Interviewer: A single tryptophan sits among the helix and strand residues of this site on Rpo11, a DNA-directed RNA polymerase subunit from the DPANN group.

The target sequence is: MEANILKTGDKNELKVEFSEKDEGFLNLIKTALWAQSETEMAGFKMDHPTAGKPIFTLKVKPGKDAKKVWNSALDSVSEQLDSFGKDVKKLK

The starting nanobody is: QVQLVESGGGLVQAGDSLRLSCAASGRTSGIIEMAWFRQAPGKEREFVAAINVILDLTYYADSVRGRFTISKDNAKNTVNLRMNSLKSEDTAIYYCAAGRRSLFDFGYYEDEYDYWGQGTQVTVSS

How do they meet?

Designer: Every structure and outcome here is computed, not measured. With each chain numbered sequentially, the binder's CDR2 pairs its backbone with target M1 and A3, while CDR3 lies along the target helix carrying that tryptophan, W70.

Interviewer: What does the first step, L55V/F104L, do?

Designer: Predicted binding is reduced. In CDR2, V55 keeps target F25 but loses V77 and S78, while in CDR3, L104 gives up target W70 and touches K67. Both smaller side chains probably fill the surface less well, and the start remains the working design.

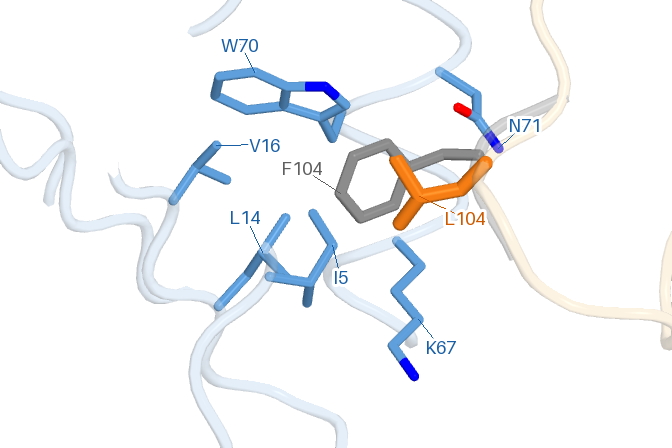
F104L is shown with the old side chain in gray, the new in orange, and target residues including I5, L14 and W70 in blue. The close-ups each come from a single predicted structure, whose polar contacts are dashed; the text counts only contacts that most of the models share.

Interviewer: And N52H/I54F/R101L/D105Y?

Designer: That is predicted to destabilize the complex greatly. Beforehand, binder N52 hydrogen-bonds to target S78, and binder D105 forms a salt bridge with target K67. The variant cannot be placed reliably, so the responsible mutation is unknown.

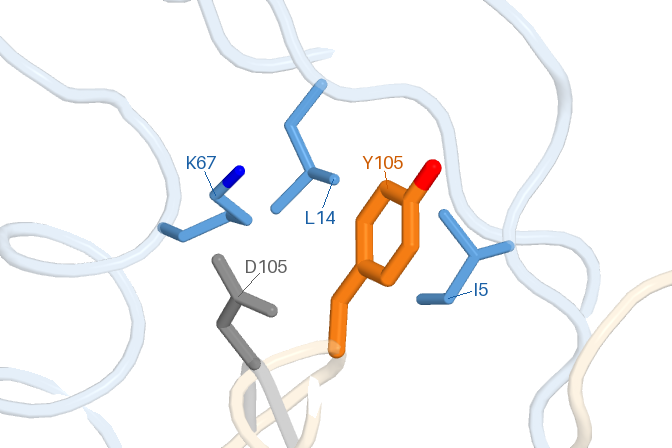
D105Y is shown near target I5, L14 and K67.

Interviewer: What about L57F/L103F/Y108H?

Designer: Predicted binding falls sharply. L57 in CDR2 nestles among target M1, A3, F18, F25 and L74, where a rigid ring may not fit. The hydrogen bond from CDR3's Y108 to target K68 is also at risk, but the new arrangement is too uncertain to tell.

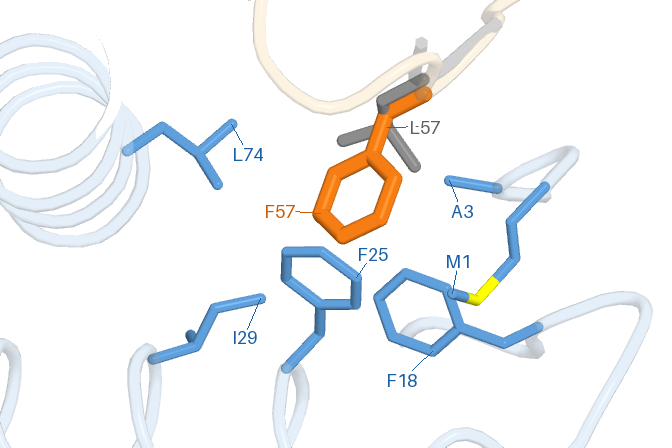
L57F is shown among target A3, F18, F25 and L74.

Interviewer: How does I54H/L57R/Y59N/F104L fare?

Designer: It greatly reduces predicted binding and leaves no dependable structure. Arginine would bring a charge into the hydrophobic patch around binder position 57, a plausible cost, though the other mutations also alter packing residues.

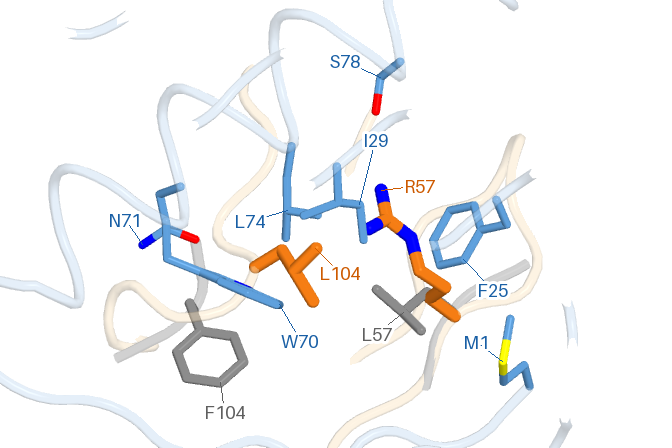
F104L and L57R are laid onto the earlier design's pose, near target F25, W70 and L74.

Interviewer: Next is L57Q/S102R/Y109N.

Designer: The prediction is a much less stable complex, with its geometry unresolved. Glutamine puts a polar group in that same patch. In CDR3, the small S102 hydrogen-bonds to target D75, and arginine may be too long to take its place.

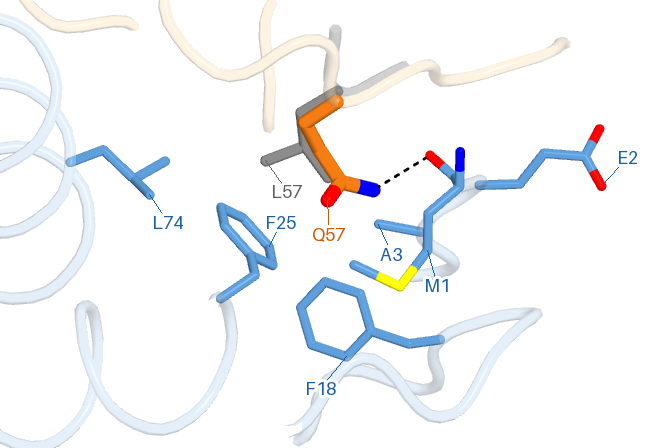
L57Q is shown beside target F18, F25 and L74.

Interviewer: What happens with T58I/S102T/F104P/Y109Q?

Designer: Predicted binding is reduced. Binder I58 retains the backbone pairing, and T102 keeps its bonds to target D75. P104, however, only grazes target N71, whereas phenylalanine rests against I5, L14, W70 and N71. That lost packing is the likeliest cause.

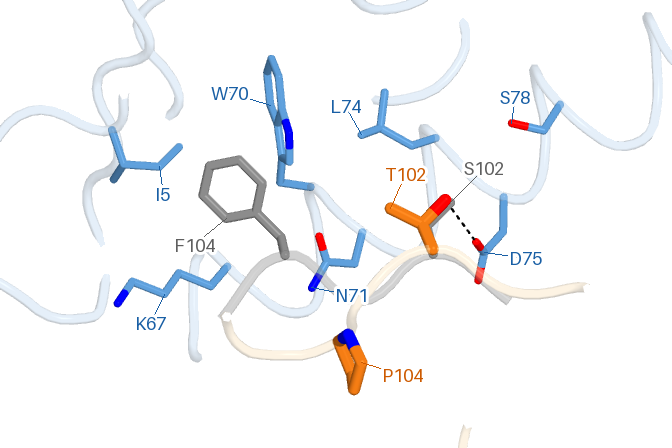
S102T and F104P are shown with target I5, W70, N71 and D75.

Interviewer: And L55F/L103M/F104Y/Y108L?

Designer: These are predicted to destabilize the complex severely, and no trustworthy placement emerges. Tyrosine would add a hydroxyl to the ring lying against target I5 and W70, and binder L108 cannot make a side-chain hydrogen bond to target K68. Either could contribute.

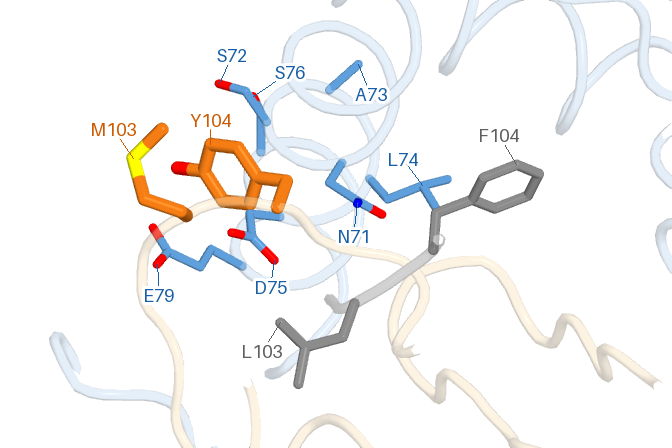
F104Y and L103M are laid onto the earlier design's pose, near target N71, L74 and D75.

Interviewer: What comes of I32R/I54V/L57M/D105G?

Designer: Predicted binding is improved, and this becomes the working design. R32 in CDR1 keeps the contact with target S78 and adds a salt bridge to D75. The flexible, nonpolar M57 still meets target A3, F18, F25 and L74, while binder F104 trades target L14 for A3 and L74. Binder V54 loses target D82, and G105 drops the salt bridge to target K67. The gains seem to outweigh the losses, but no single mutation can take the credit.

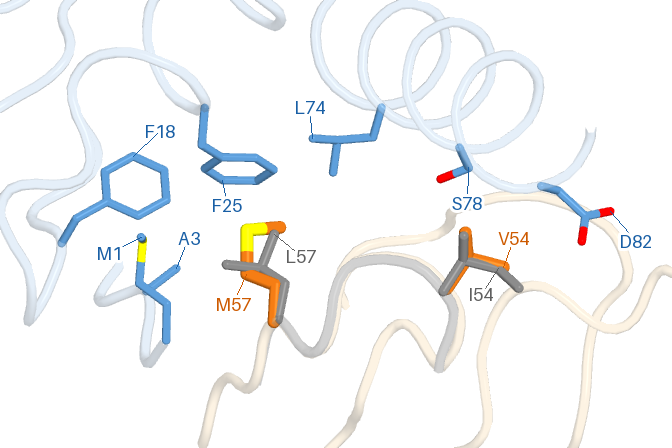
L57M and I54V are shown with target F18, F25, S78 and D82.

Interviewer: From there, what does N52R/R101L/F104S/F106N do?

Designer: It lowers predicted binding. Binder R52 gains a salt bridge to target D75, but CDR3 loses the rings that cover target A3, I5, W70 and L74. Their polar replacements only brush the helix, and the new polar contacts apparently cannot compensate.

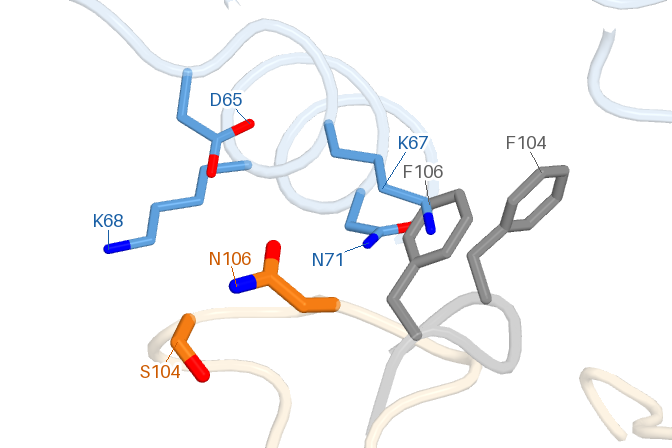
F104S and F106N are shown near target K67, K68 and N71, with the old binder laid onto the new pose.

Interviewer: How about S102L/Y108F?

Designer: Predicted binding is greatly reduced. Binder S102 fits against target N71 and L74 and bonds to D75 through both backbone and side chain, while leucine hardly reaches D75. Binder F108 gains contact with target I5, so I suspect the lost serine matters more.

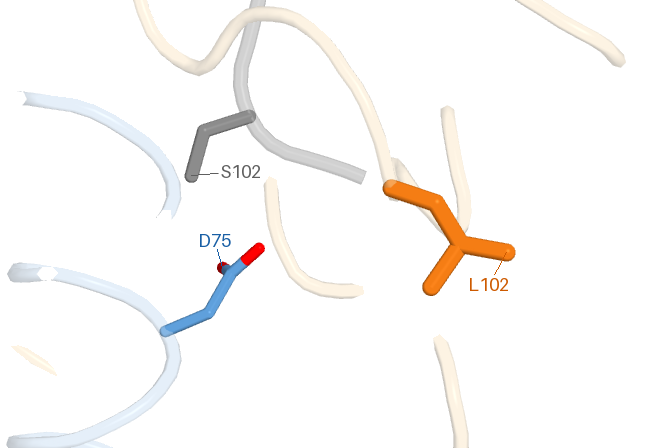
S102L is shown by target D75, with the old binder laid onto the new pose.

Interviewer: And R32K/F106Y?

Designer: Predicted binding is essentially unchanged, so neither is carried forward from this step. Binder K32 keeps the salt bridge to target D75 but leaves S78. In CDR3, Y106 exchanges target I5 and N71 for K68 and a hydrogen bond to D65. The gains and losses may cancel.

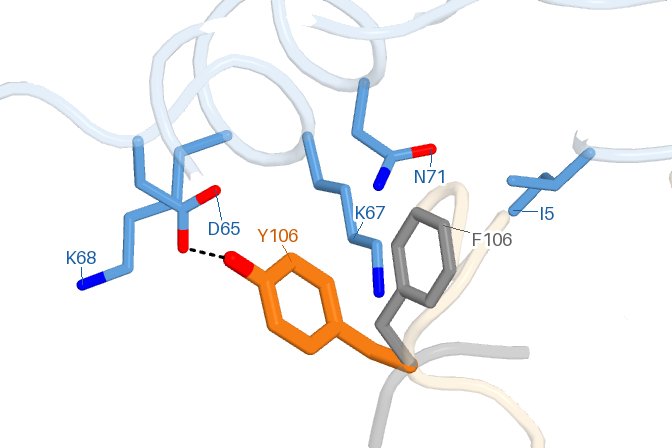
F106Y is shown with target I5, D65, K67 and K68.

Interviewer: What follows from M57W/S102Y/F106I?

Designer: A large drop in predicted binding, with no reliable model of the contacts. Big rings may crowd binder position 57 against target F18 and F25, and position 102 against the target helix. Isoleucine also removes the ring lying along target K67.

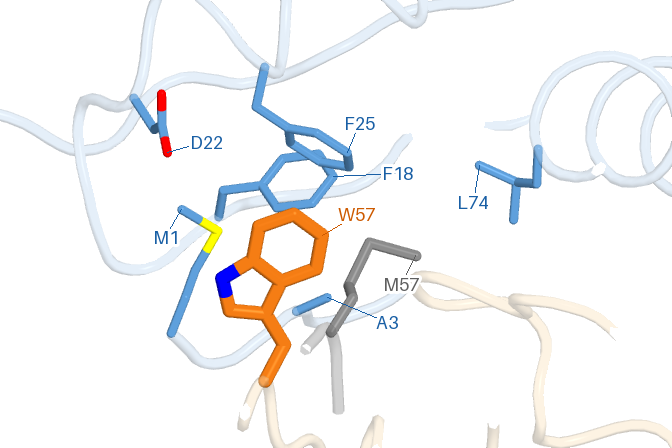
M57W is shown among target F18, F25 and L74.

Interviewer: What about F106Y/Y108E?

Designer: The pair is predicted to stabilize the complex and joins the working design. Binder Y106 again bonds to target D65 and lies against K67 and K68. Binder Y108 only skims target K67, and E108 makes no lasting contact. Since F106Y gives no predicted gain alongside R32K, the direct contacts don't fully explain this. Glutamate may attract the target lysines from a distance, or keeping binder R32 may matter.

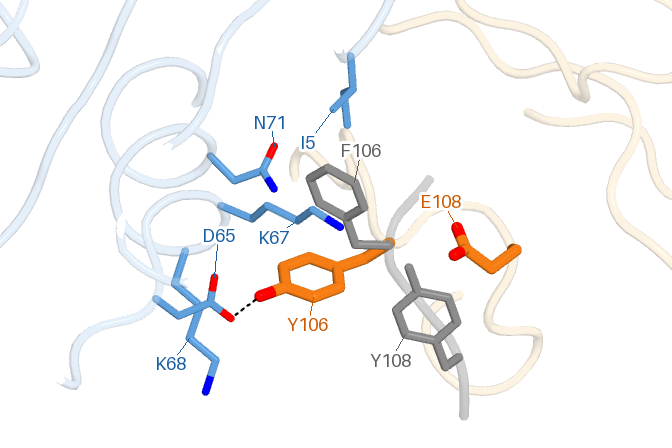
F106Y and Y108E are shown with target D65, K67 and K68.

Interviewer: How does V54D/D56K/G99A turn out?

Designer: Predicted binding improves, and all three mutations are kept. In CDR2, D54 adds a hydrogen bond to target S78, perhaps enough to offset sitting near the like-charged D82. Binder K56 preserves the backbone bond to target M1, and position 99 in CDR3 has no steady partner before or after. Binder M57 also regains target F25, lost in the previous step. Their contributions cannot be separated.

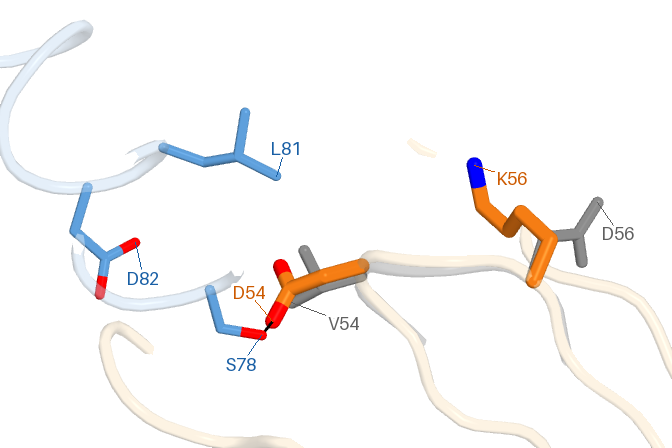
V54D and D56K are shown with target S78, L81 and D82.

Interviewer: And L55V/S102N/F104T?

Designer: That set is predicted to destabilize the complex heavily, leaving its arrangement uncertain. In the working design, these positions meet target L74, D75 and W70 respectively. Shrinking both hydrophobic residues while enlarging the serine probably spoils the fit along that helix.

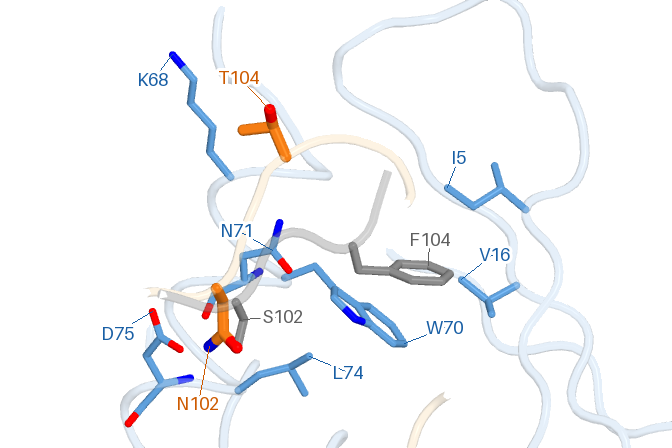
S102N and F104T are laid onto the earlier design's pose, near target W70, N71 and D75.

Interviewer: What does K56G/M57I/F104P/Y106L give?

Designer: Reduced predicted binding. Binder G56 keeps its backbone bond, but I57 swaps target A3 and F18 for L74. Binder P104 loses the ring's packing on target A3, I5, V16 and W70, and binder L106 lacks the hydroxyl that bonds to target D65. The cost is probably shared.

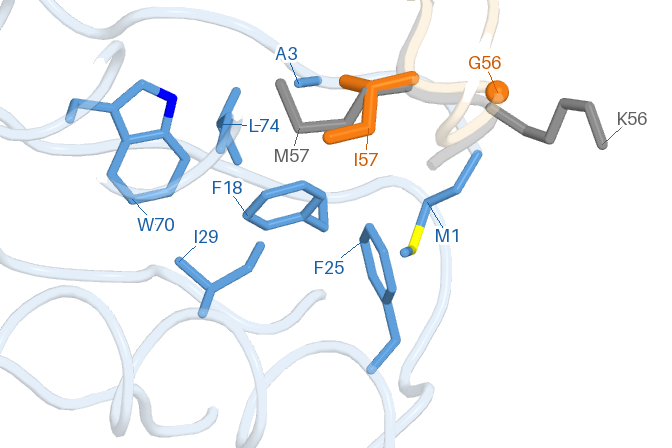
M57I and K56G are shown with target M1, A3, F18 and F25.

Interviewer: And R32Y/D54E/K56Y/F104T?

Designer: Predicted binding is far lower, and the variant has no credible placement. Tyrosine removes the charge of binder R32, which now pairs with target D82, and threonine removes the ring beside target W70. Either loss could matter.

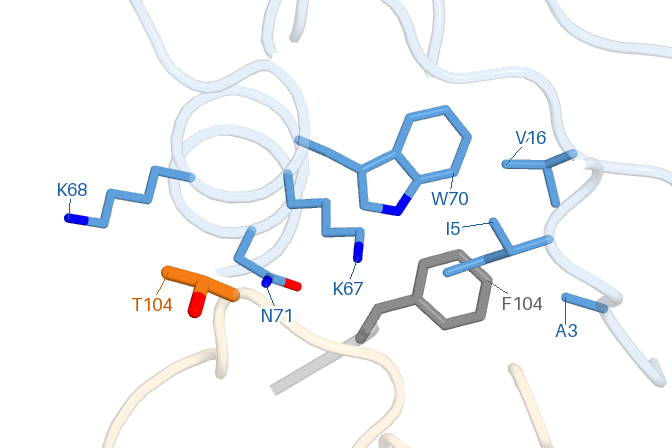
F104T is laid onto the earlier design's pose, near target A3, I5, V16 and W70.

Interviewer: Which design is best overall?

Designer: The one carrying I32R/I54D/D56K/L57M/G99A/D105G/F106Y/Y108E. Its predicted binding is greatly improved over the start, and its interface is modelled with confidence.

Its sequence is: QVQLVESGGGLVQAGDSLRLSCAASGRTSGIREMAWFRQAPGKEREFVAAINVDLKMTYYADSVRGRFTISKDNAKNTVNLRMNSLKSEDTAIYYCAAARRSLFGYGEYEDEYDYWGQGTQVTVSS

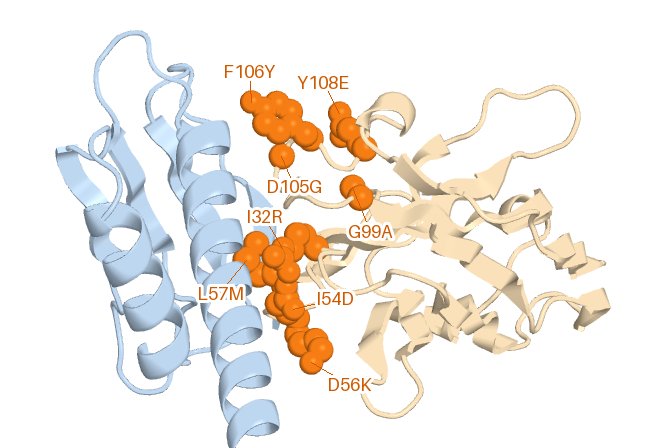
The whole final complex is shown with the target in pale blue, the binder in pale orange, and side chains that differ from the start as orange spheres.

Interviewer: So what does this target want from a binder?

Designer: The predictions favor a closely fitted hydrophobic center with polar contacts around it, though mutations come in groups, so each preference is an inference. At the center, they favor phenylalanine at binder position 104 against target I5 and W70, leucine or methionine at 57 against target F18 and F25, and leucine at 55. Binder position 102 suits a small hydroxyl side chain that bonds to target D75.

The backbone at binder positions 56 and 58 pairs with the target's first strand, and that pairing survives different side chains. At the rim, the favored design has arginine at 32 near target D75 or D82, aspartate at 54 bonding to target S78, tyrosine at 106 bonding to target D65, and framework R65 paired with target E2.

The predictions argue against aromatic or polar residues at binder position 57, bulk at 102, and any of the replacements tried for F104.